# Editing a nanobody against the Alistipes LPP20 lipoprotein

The target is the LPP20 lipoprotein from Alistipes.

Target sequence: MKKMLYWTGVLTLTILFASCSSSRKASKSTPVTPGEIEVTIPLGGPEYQSDAEYWRAVQTGTSKDMSMAKKVAMQNARQDLAATVQHEVKAVIENYGQNAAVGAKNENEALYQEMARTVINQQMNGVELVGEKLFRLEDGSYRYHVCLQMSRESLGAGLSDALSNDDRLKLEFDKAQFKKVFDEEMARFAEQK

Starting nanobody, numbered sequentially along the chain: QVQLVESGGGSVQAGGSLRLSCAASGKVDIILKAGWFRQAPGKEREGVAALKNVDGKTYYADSVKGRFTVSLDNAKNTVYLQMNSLKPEDTALYYCAATEIVRGGGGIFEGFDYWGQGTQVTVSA

A model of the two together, with the target as the first chain:
Amino acid sequence: MKKMLYWTGVLTLTILFASCSSSRKASKSTPVTPGEIEVTIPLGGPEYQSDAEYWRAVQTGTSKDMSMAKKVAMQNARQDLAATVQHEVKAVIENYGQNAAVGAKNENEALYQEMARTVINQQMNGVELVGEKLFRLEDGSYRYHVCLQMSRESLGAGLSDALSNDDRLKLEFDKAQFKKVFDEEMARFAEQK
Amino acid sequence: QVQLVESGGGSVQAGGSLRLSCAASGKVDIILKAGWFRQAPGKEREGVAALKNVDGKTYYADSVKGRFTVSLDNAKNTVYLQMNSLKPEDTALYYCAATEIVRGGGGIFEGFDYWGQGTQVTVSA
Repeated sequence: MKKMLYWTGVLTLTILFASCSSSRKASKSTPVTPGEIEVTIPLGGPEYQSDAEYWRAVQTGTSKDMSMAKKVAMQNARQDLAATVQHEVKAVIENYGQNAAVGAKNENEALYQEMARTVINQQMNGVELVGEKLFRLEDGSYRYHVCLQMSRESLGAGLSDALSNDDRLKLEFDKAQFKKVFDEEMARFAEQK
Repeated sequence: QVQLVESGGGSVQAGGSLRLSCAASGKVDIILKAGWFRQAPGKEREGVAALKNVDGKTYYADSVKGRFTVSLDNAKNTVYLQMNSLKPEDTALYYCAATEIVRGGGGIFEGFDYWGQGTQVTVSA
């Protein structure tokens, strides 16, 4: 049977020839060694990890009620996502300040960071749910897994707009330089996993 | 590892009703999204009805809205399609579909991992 590679989720192998795999859920292709149990990581594929376009966070919640398990998972994923975004944007602002004119950056860095945090919190209203998986546990409760994502480009644009329009900062803010630093740092963080 | 088996198809006169069932068996975790599709001879397969399990929201093609109802019995891992006021144009091979993983970026009628073999519904004028 030479066409197993892309039959996941598709009926029957009467699809006869010229087959190529699509393995969105075909997560187990490795032979199992006696005495070992293969563990599938829910929402573990690369499409659920941060990349050059998106921040992503995978989290879980457990409850006797399915809806509550989802709510807990969503809250945990939002917290993880926000923390990661805040950490990386903090580095962007620090590096932007180092590339700007000397002196003025230290006096205003706290204001840039405060405005960035505000924009990040506002953008959390637009996070996308891009993966869900649910398990029932031995005790009858549920464990919900979710993946949330946020667009790096959308956040960068939002930061740029907010900073370029603030009366206290707009005369010193260099939008083109900020975008350059933002893009460079986002690429660096995307490579780190 | 999940198998879907449809039943309940058959022949009925226009204006009649049928109830399709789709039993999921094998190593079933929790079905998060289930749906029904149909394919008439010479036409492409189209989505008919879908259900998201946790919030219970349902979605229907315009051609069946108000006439068809999709539901899921979590205890039996069985998806149903109640078809009322059937018309000859509802004649098709009806497929059940389900997934245990919901993925973003697609429409409600996309992202199904498991499919049944289909059950024939024939509606006479």

All structures and binding effects described here come from computation, not from measurement.

## Round 1: Asp29 to Gln and Ile101 to His

Changing the binder's Asp29 to Gln and Ile101 to His is predicted to impair binding severely. In the starting design, Asp29 in CDR1 forms a salt bridge with the target's Lys133 and rests against its Phe135, while Ile101 in CDR3 also lies against Lys133.

The variant cannot be placed reliably on the target, so its contacts are unknown. Losing the negative charge could hurt, as could replacing a hydrophobic side chain with a polar ring. The starting design remains the running best.

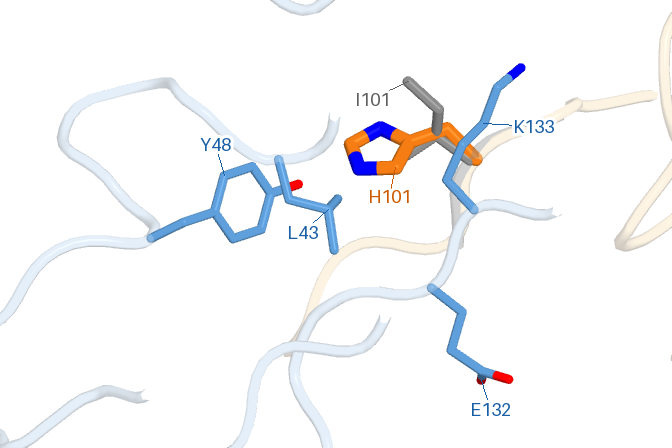
Ile101 to His, overlaid on the earlier pose, with the old side chain in gray, the new one in orange and target residues Leu43, Tyr48, Glu132 and Lys133 in blue. Each close-up shows one of several predicted models, with close polar atoms joined by dashes; the text follows the consensus of the predictions, so the two can differ.

## Round 2: Asp29 to Asn and Arg103 to Leu

Predicted affinity decreases with Asp29 to Asn and Arg103 to Leu. The nanobody adopts a different pose, in which Asn29 has no salt bridge and only grazes the target's Lys71, Gln75 and Arg78. In CDR3, Arg103 brushes target Tyr48 and Val130, whereas Leu103 settles against Ala82, Gln86, Arg117 and Ile120.

Removing a charged anchor while adding a hydrophobic side chain may favor this other surface, but new contacts need not make a better interface. Neither edit is kept.

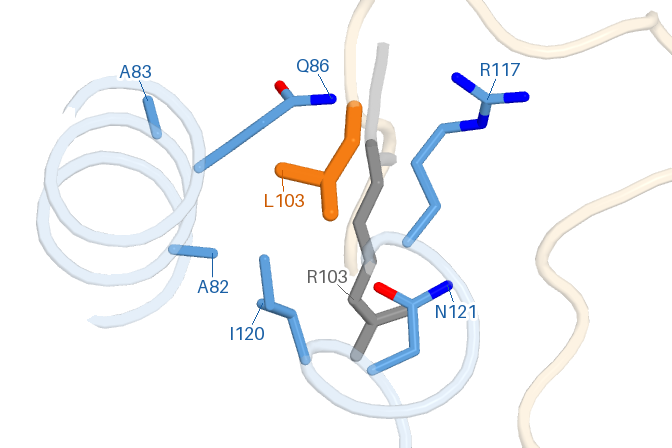
Arg103 to Leu near target Ala82, Gln86, Arg117 and Ile120, with the old binder overlaid on the new pose.

## Round 3: Lys52 to Gln and Gly106 to Arg

Together, Lys52 to Gln in CDR2 and Gly106 to Arg in CDR3 are predicted to improve binding. Neither position keeps a steady contact with the target before or after, so the contacts do not explain the gain. An indirect effect on loop shape or charge distribution is possible. Both edits enter the running best.

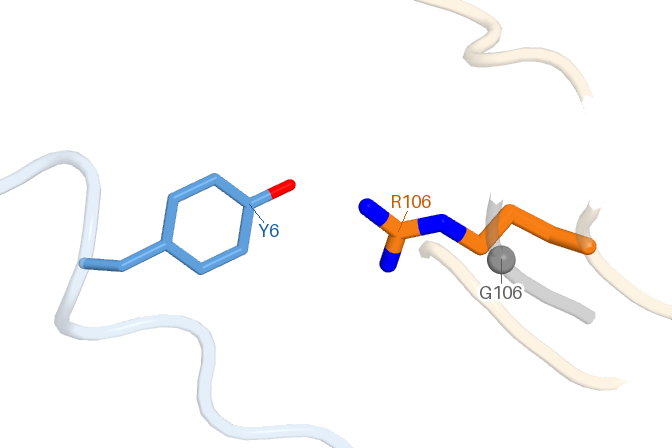
Gly106 to Arg, shown with target Tyr6.

## Round 4: Gly111 to Asp and Phe112 to Val

With Gly111 to Asp and Phe112 to Val, predicted affinity decreases sharply. The original residues lie late in CDR3 and have no lasting contact with the target, yet the variant has no dependable pose.

The cause may lie within the nanobody: glycine permits unusual backbone angles, and an aromatic ring can support the base of a loop. Both edits are dropped.

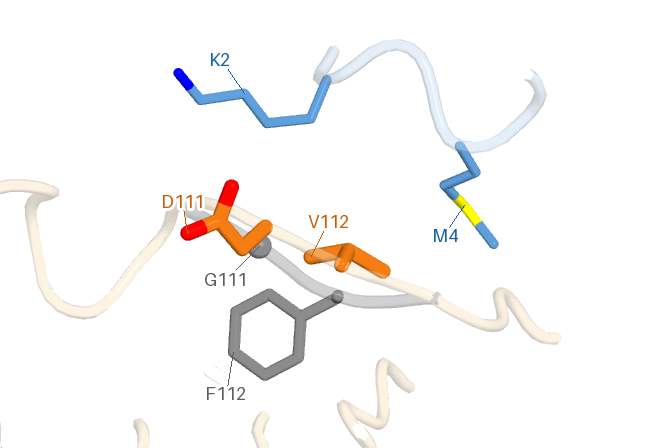
Gly111 to Asp and Phe112 to Val, overlaid on the earlier pose with target Lys2 and Met4.

## Round 5: Ile30 to Val and Arg103 to Lys

Predicted affinity increases with Ile30 to Val and Arg103 to Lys. In CDR1, Ile30 lies against the target's Leu134, Phe135, Arg136 and Tyr142, and the smaller Val30 retains the hydrophobic contacts with Leu134 and Phe135. At position 103, arginine's light touch on target Tyr48 and Val130 gives way to a salt bridge between lysine and target Glu47.

The gain could reflect the new charge pair, an easier fit for valine, or both. The two edits are carried forward.

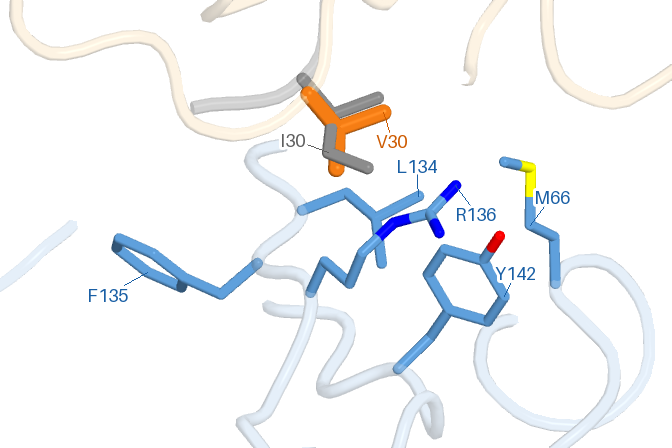
Ile30 to Val beside target Leu134, Phe135, Arg136 and Tyr142.

## Round 6: Val54 to Thr and Lys103 to Tyr

Val54 to Thr, paired with Lys103 to Tyr, is predicted to impair binding greatly. In the running best, Val54 in CDR2 nestles against the target's Met66 and Tyr144. Threonine has a similar shape but would bring a hydroxyl to this largely nonpolar patch, and Tyr103 cannot keep the salt bridge to target Glu47.

Either loss is plausible, though no trustworthy pose emerges to tell them apart. The running best is unchanged.

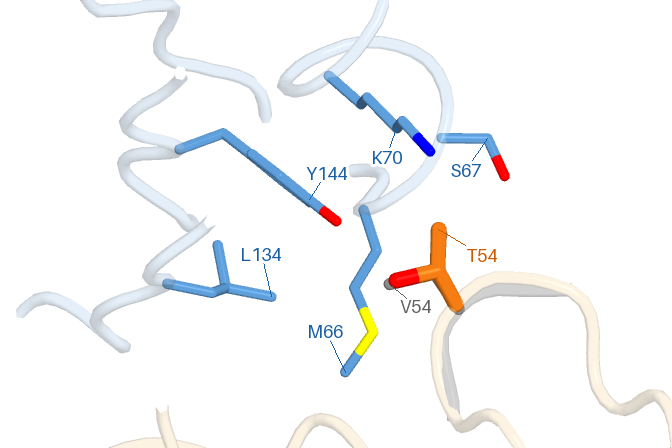
Val54 to Thr, overlaid on the earlier pose near target Met66, Ser67 and Tyr144.

## Round 7: Asp29 to Ala

On its own, Asp29 to Ala decreases predicted affinity. Alanine still touches the target's Phe135 but gives up the packing and salt bridge with Lys133. The binder's Glu100 also loses its salt bridge to that lysine, while Val30 gains a backbone hydrogen bond with target Leu134.

This single edit shows that aspartate is preferred to alanine here, probably because the new hydrogen bond does not make up for the lost charge pairing. Asp29 stays.

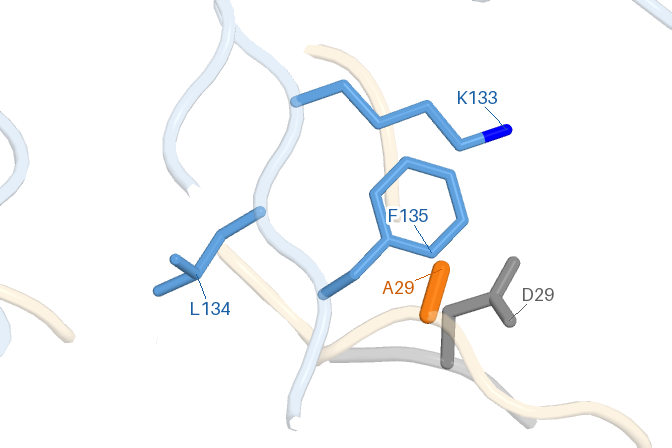
Asp29 to Ala beside target Lys133, Leu134 and Phe135, with the old binder overlaid on the new pose.

## Round 8: Leu32 to Phe and Lys103 to Gly

A large decrease in predicted affinity follows Leu32 to Phe and Lys103 to Gly. Leu32 in CDR1 sits across the target strand at Glu132, Lys133 and Leu134, where a rigid aromatic ring may be too bulky. Glycine at 103 removes the charge that pairs with target Glu47 and may loosen CDR3.

The variant's placement is uncertain, so both explanations are inferences. The edits are discarded.

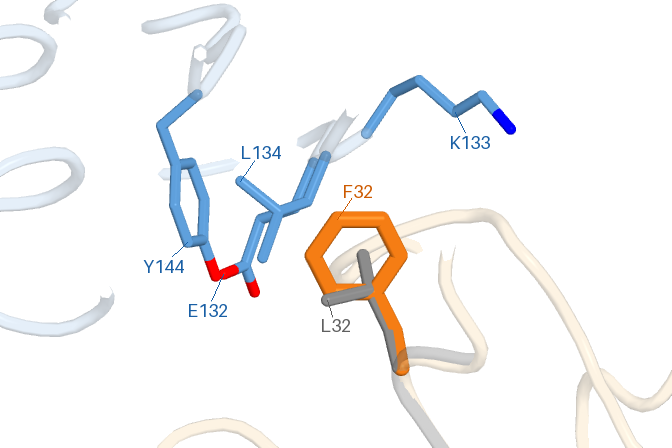
Leu32 to Phe, overlaid on the earlier pose with target Glu132, Lys133, Leu134 and Tyr144.

## Round 9: Ile101 to Arg and Lys103 to Asn

Combining Ile101 to Arg with Lys103 to Asn is predicted to impair binding markedly. In the running best, Ile101 only skims the target's Leu43, Tyr48, Glu132 and Lys133. Arginine would put a long, positive side chain in this partly hydrophobic spot, and neutral Asn103 cannot form a salt bridge with target Glu47. No convincing bound arrangement is found, and neither edit is retained.

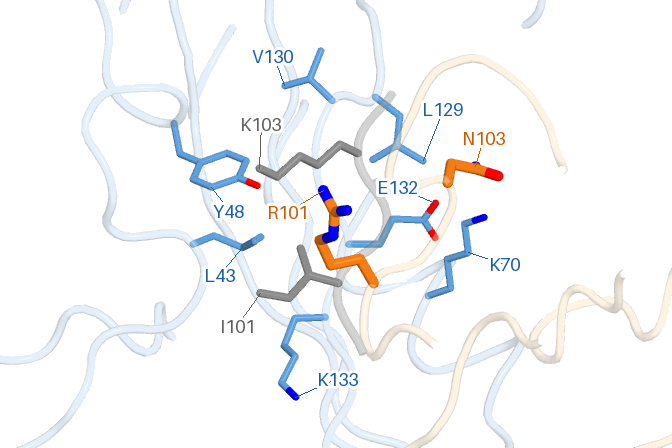
Ile101 to Arg and Lys103 to Asn, overlaid on the earlier pose near target Leu43, Tyr48, Val130, Glu132 and Lys133.

## Round 10: Ile101 to Ser

Predicted affinity decreases steeply with Ile101 to Ser alone. Isoleucine's contacts with the target are light, yet the small, polar serine leaves the nanobody without a well-defined pose.

Hydrophobic bulk here may shelter the edge of the interface or hold CDR3 in shape, which would also fit the losses in the histidine and arginine variants. A lightly contacting residue can still matter, and Ile101 is kept.

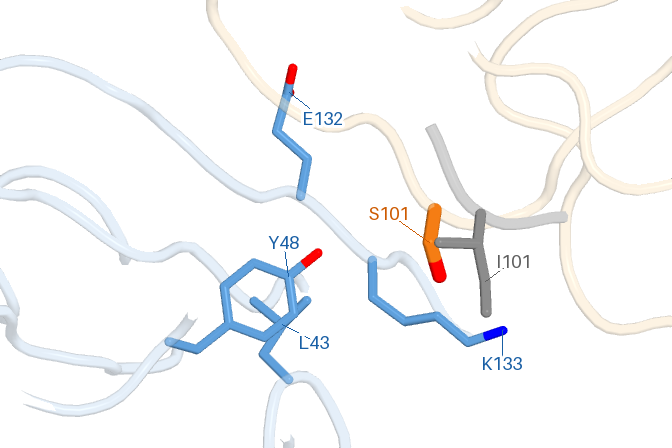
Ile101 to Ser among target Leu43, Tyr48, Glu132 and Lys133.

## Round 11: Glu100 to Pro

Glu100 to Pro in CDR3 is predicted to impair binding heavily. Glutamate forms a salt bridge with the target's Lys133 in the running best, while the proline variant cannot be positioned with any certainty.

Proline removes the charge, but it also restricts the backbone close to the binder's Val102, which hydrogen-bonds to target Glu132. Even a single edit can therefore have more than one explanation. Glu100 remains.

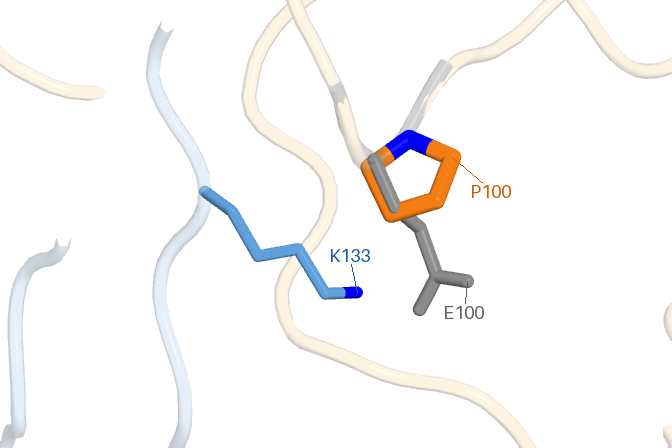
Glu100 to Pro, overlaid on the earlier pose beside target Lys133.

## Round 12: Val30 to Tyr and Gly104 to Asn

With Val30 to Tyr and Gly104 to Asn, predicted affinity decreases by a wide margin. Val30 fits against the target's Leu134 and Phe135, where tyrosine may be too large. Gly104 in CDR3 makes a backbone hydrogen bond with target Val130, and adding a side chain could disturb that close approach.

With no reliable pose for the variant, the loss cannot be traced to either edit. Both are set aside.

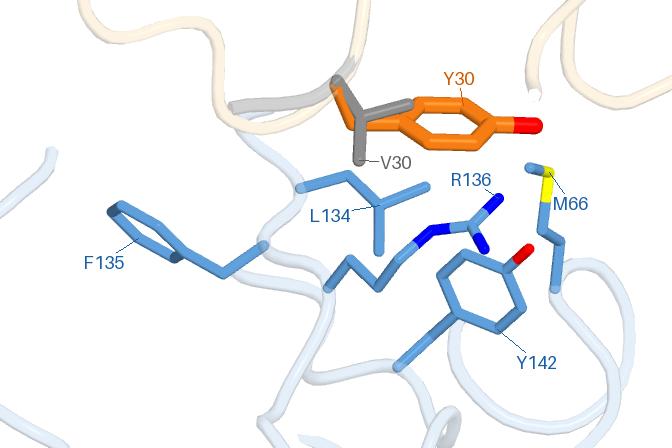
Val30 to Tyr, overlaid on the earlier pose near target Leu134, Phe135, Arg136 and Tyr142.

## Round 13: Asp29 to Ile and Val30 to Ser

The neighboring edits Asp29 to Ile and Val30 to Ser are predicted to impair binding strongly. They reverse the chemistry of this part of CDR1: the acid facing target Lys133 becomes hydrophobic, and the hydrophobic residue facing Leu134 and Phe135 becomes polar. Both seem poorly matched to their partners, although the new contacts cannot be established. The running best stands.

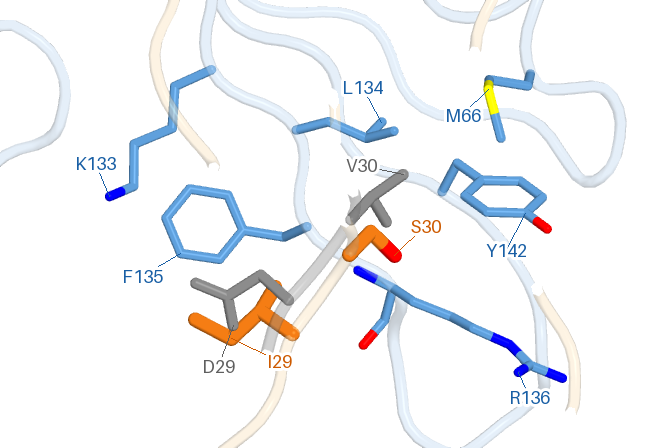
Asp29 to Ile and Val30 to Ser with target Lys133, Leu134, Phe135 and Tyr142.

## Round 14: Val102 to Leu

Val102 to Leu increases predicted affinity. Both residues lie against the target's Glu132 and form a backbone hydrogen bond with it. The longer leucine may fit this surface more snugly, though its unchanged partner leaves the reason open.

The binder's Lys103 meanwhile loses its salt bridge with target Glu47, which suggests that this pairing is dispensable. Leu102 joins the running best.

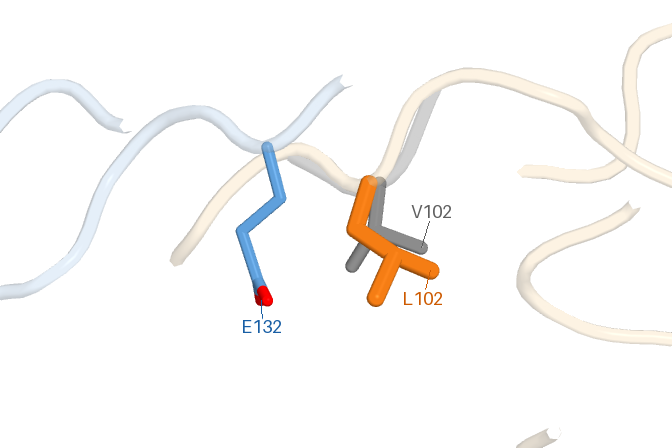
Val102 to Leu beside target Glu132, with the old binder overlaid on the new pose.

## Round 15: Asp29 to Leu and Glu100 to Trp

Asp29 to Leu and Glu100 to Trp bring a large decrease in predicted affinity. Leu29 keeps contact with the target's Phe135 but loses Lys133. Trp100 only brushes target Glu132, Lys133 and Leu134, as Glu100 now does in the running best, so its large ring adds little packing.

The binder's Val28 and Val30 gain backbone hydrogen bonds with target Arg136 and Leu134, respectively. These apparently cannot offset removing both acids near Lys133, echoing round 7. Neither edit is adopted.

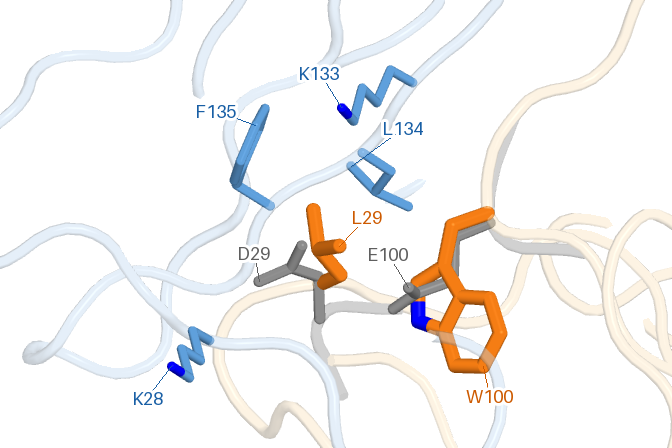
Asp29 to Leu and Glu100 to Trp with target Lys28, Lys133, Leu134 and Phe135.

## Round 16: Asn53 to Leu

Changing Asn53 to Leu in CDR2 is predicted to impair binding severely. Asparagine makes only glancing contact with the target's Met66, and the leucine variant has no clear pose. So faint a contact does not explain the loss. Asparagine often supports turns and may help position the binder's Val54, and it stays in the running best.

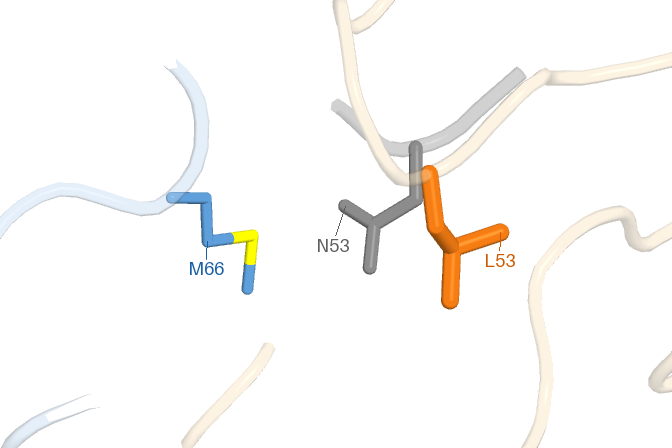
Asn53 to Leu, overlaid on the earlier pose beside target Met66.

## Round 17: Val54 to Phe and Lys103 to Leu

Predicted affinity decreases greatly with Val54 to Phe and Lys103 to Leu. Val54 now rests against the target's Met66, Ser67 and Tyr144, while Lys103 just reaches Tyr48 and Val130. The variant's binding geometry is unresolved.

Phenylalanine may crowd a patch suited to a small nonpolar residue, but as in round 6, the accompanying edit at 103 could also be responsible. Both edits are dropped.

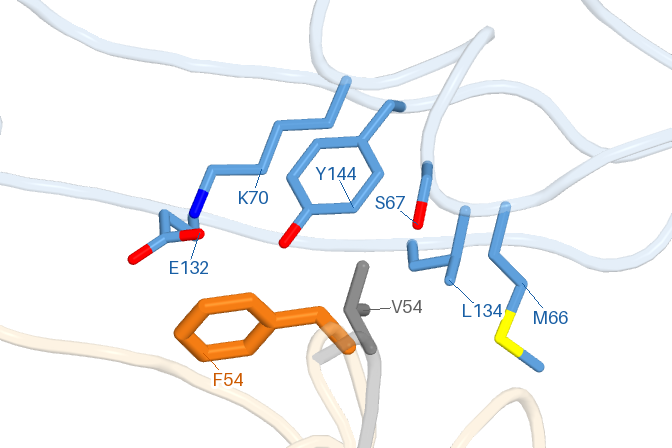
Val54 to Phe, overlaid on the earlier pose near target Met66, Ser67 and Tyr144.

## The final design

The best design overall comes from round 14 and carries Ile30 to Val, Lys52 to Gln, Val102 to Leu, Arg103 to Lys and Gly106 to Arg. It is predicted to bind far better than the start, with a confidently modelled interface.

Final sequence: QVQLVESGGGSVQAGGSLRLSCAASGKVDVILKAGWFRQAPGKEREGVAALQNVDGKTYYADSVKGRFTVSLDNAKNTVYLQMNSLKPEDTALYYCAATEILKGGRGIFEGFDYWGQGTQVTVSA

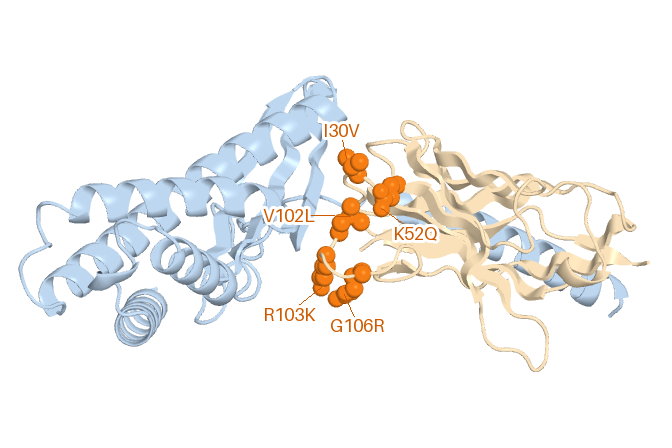
The final complex, with the target in pale blue, the binder in pale orange and side chains that differ from the start as orange spheres.

## What this target wants from a binder

The predictions favor a binder that grips the target strand from Val130 to Phe135. In CDR1, that means an acidic Asp29 for target Lys133, a compact hydrophobic Val30 against Leu134, Phe135 and Tyr142, and an aliphatic Leu32 across Glu132 to Leu134. In CDR3, Leu102 and Gly104 make backbone hydrogen bonds with target Glu132 and Val130, and leucine is preferred to valine at 102. CDR2 adds the small, nonpolar Val54 against target Met66, Ser67 and Tyr144.

The predictions also favor keeping the binder's Asn53, Glu100 and Ile101, despite their light contacts. They argue against neutralizing position 29, placing leucine at 53 or proline at 100, or making 101 polar. Aromatic rings at 30, 32 or 54, polar residues at 30 or 54, and changes at 104, 111 or 112 also look unfavorable, though that evidence comes only from paired edits.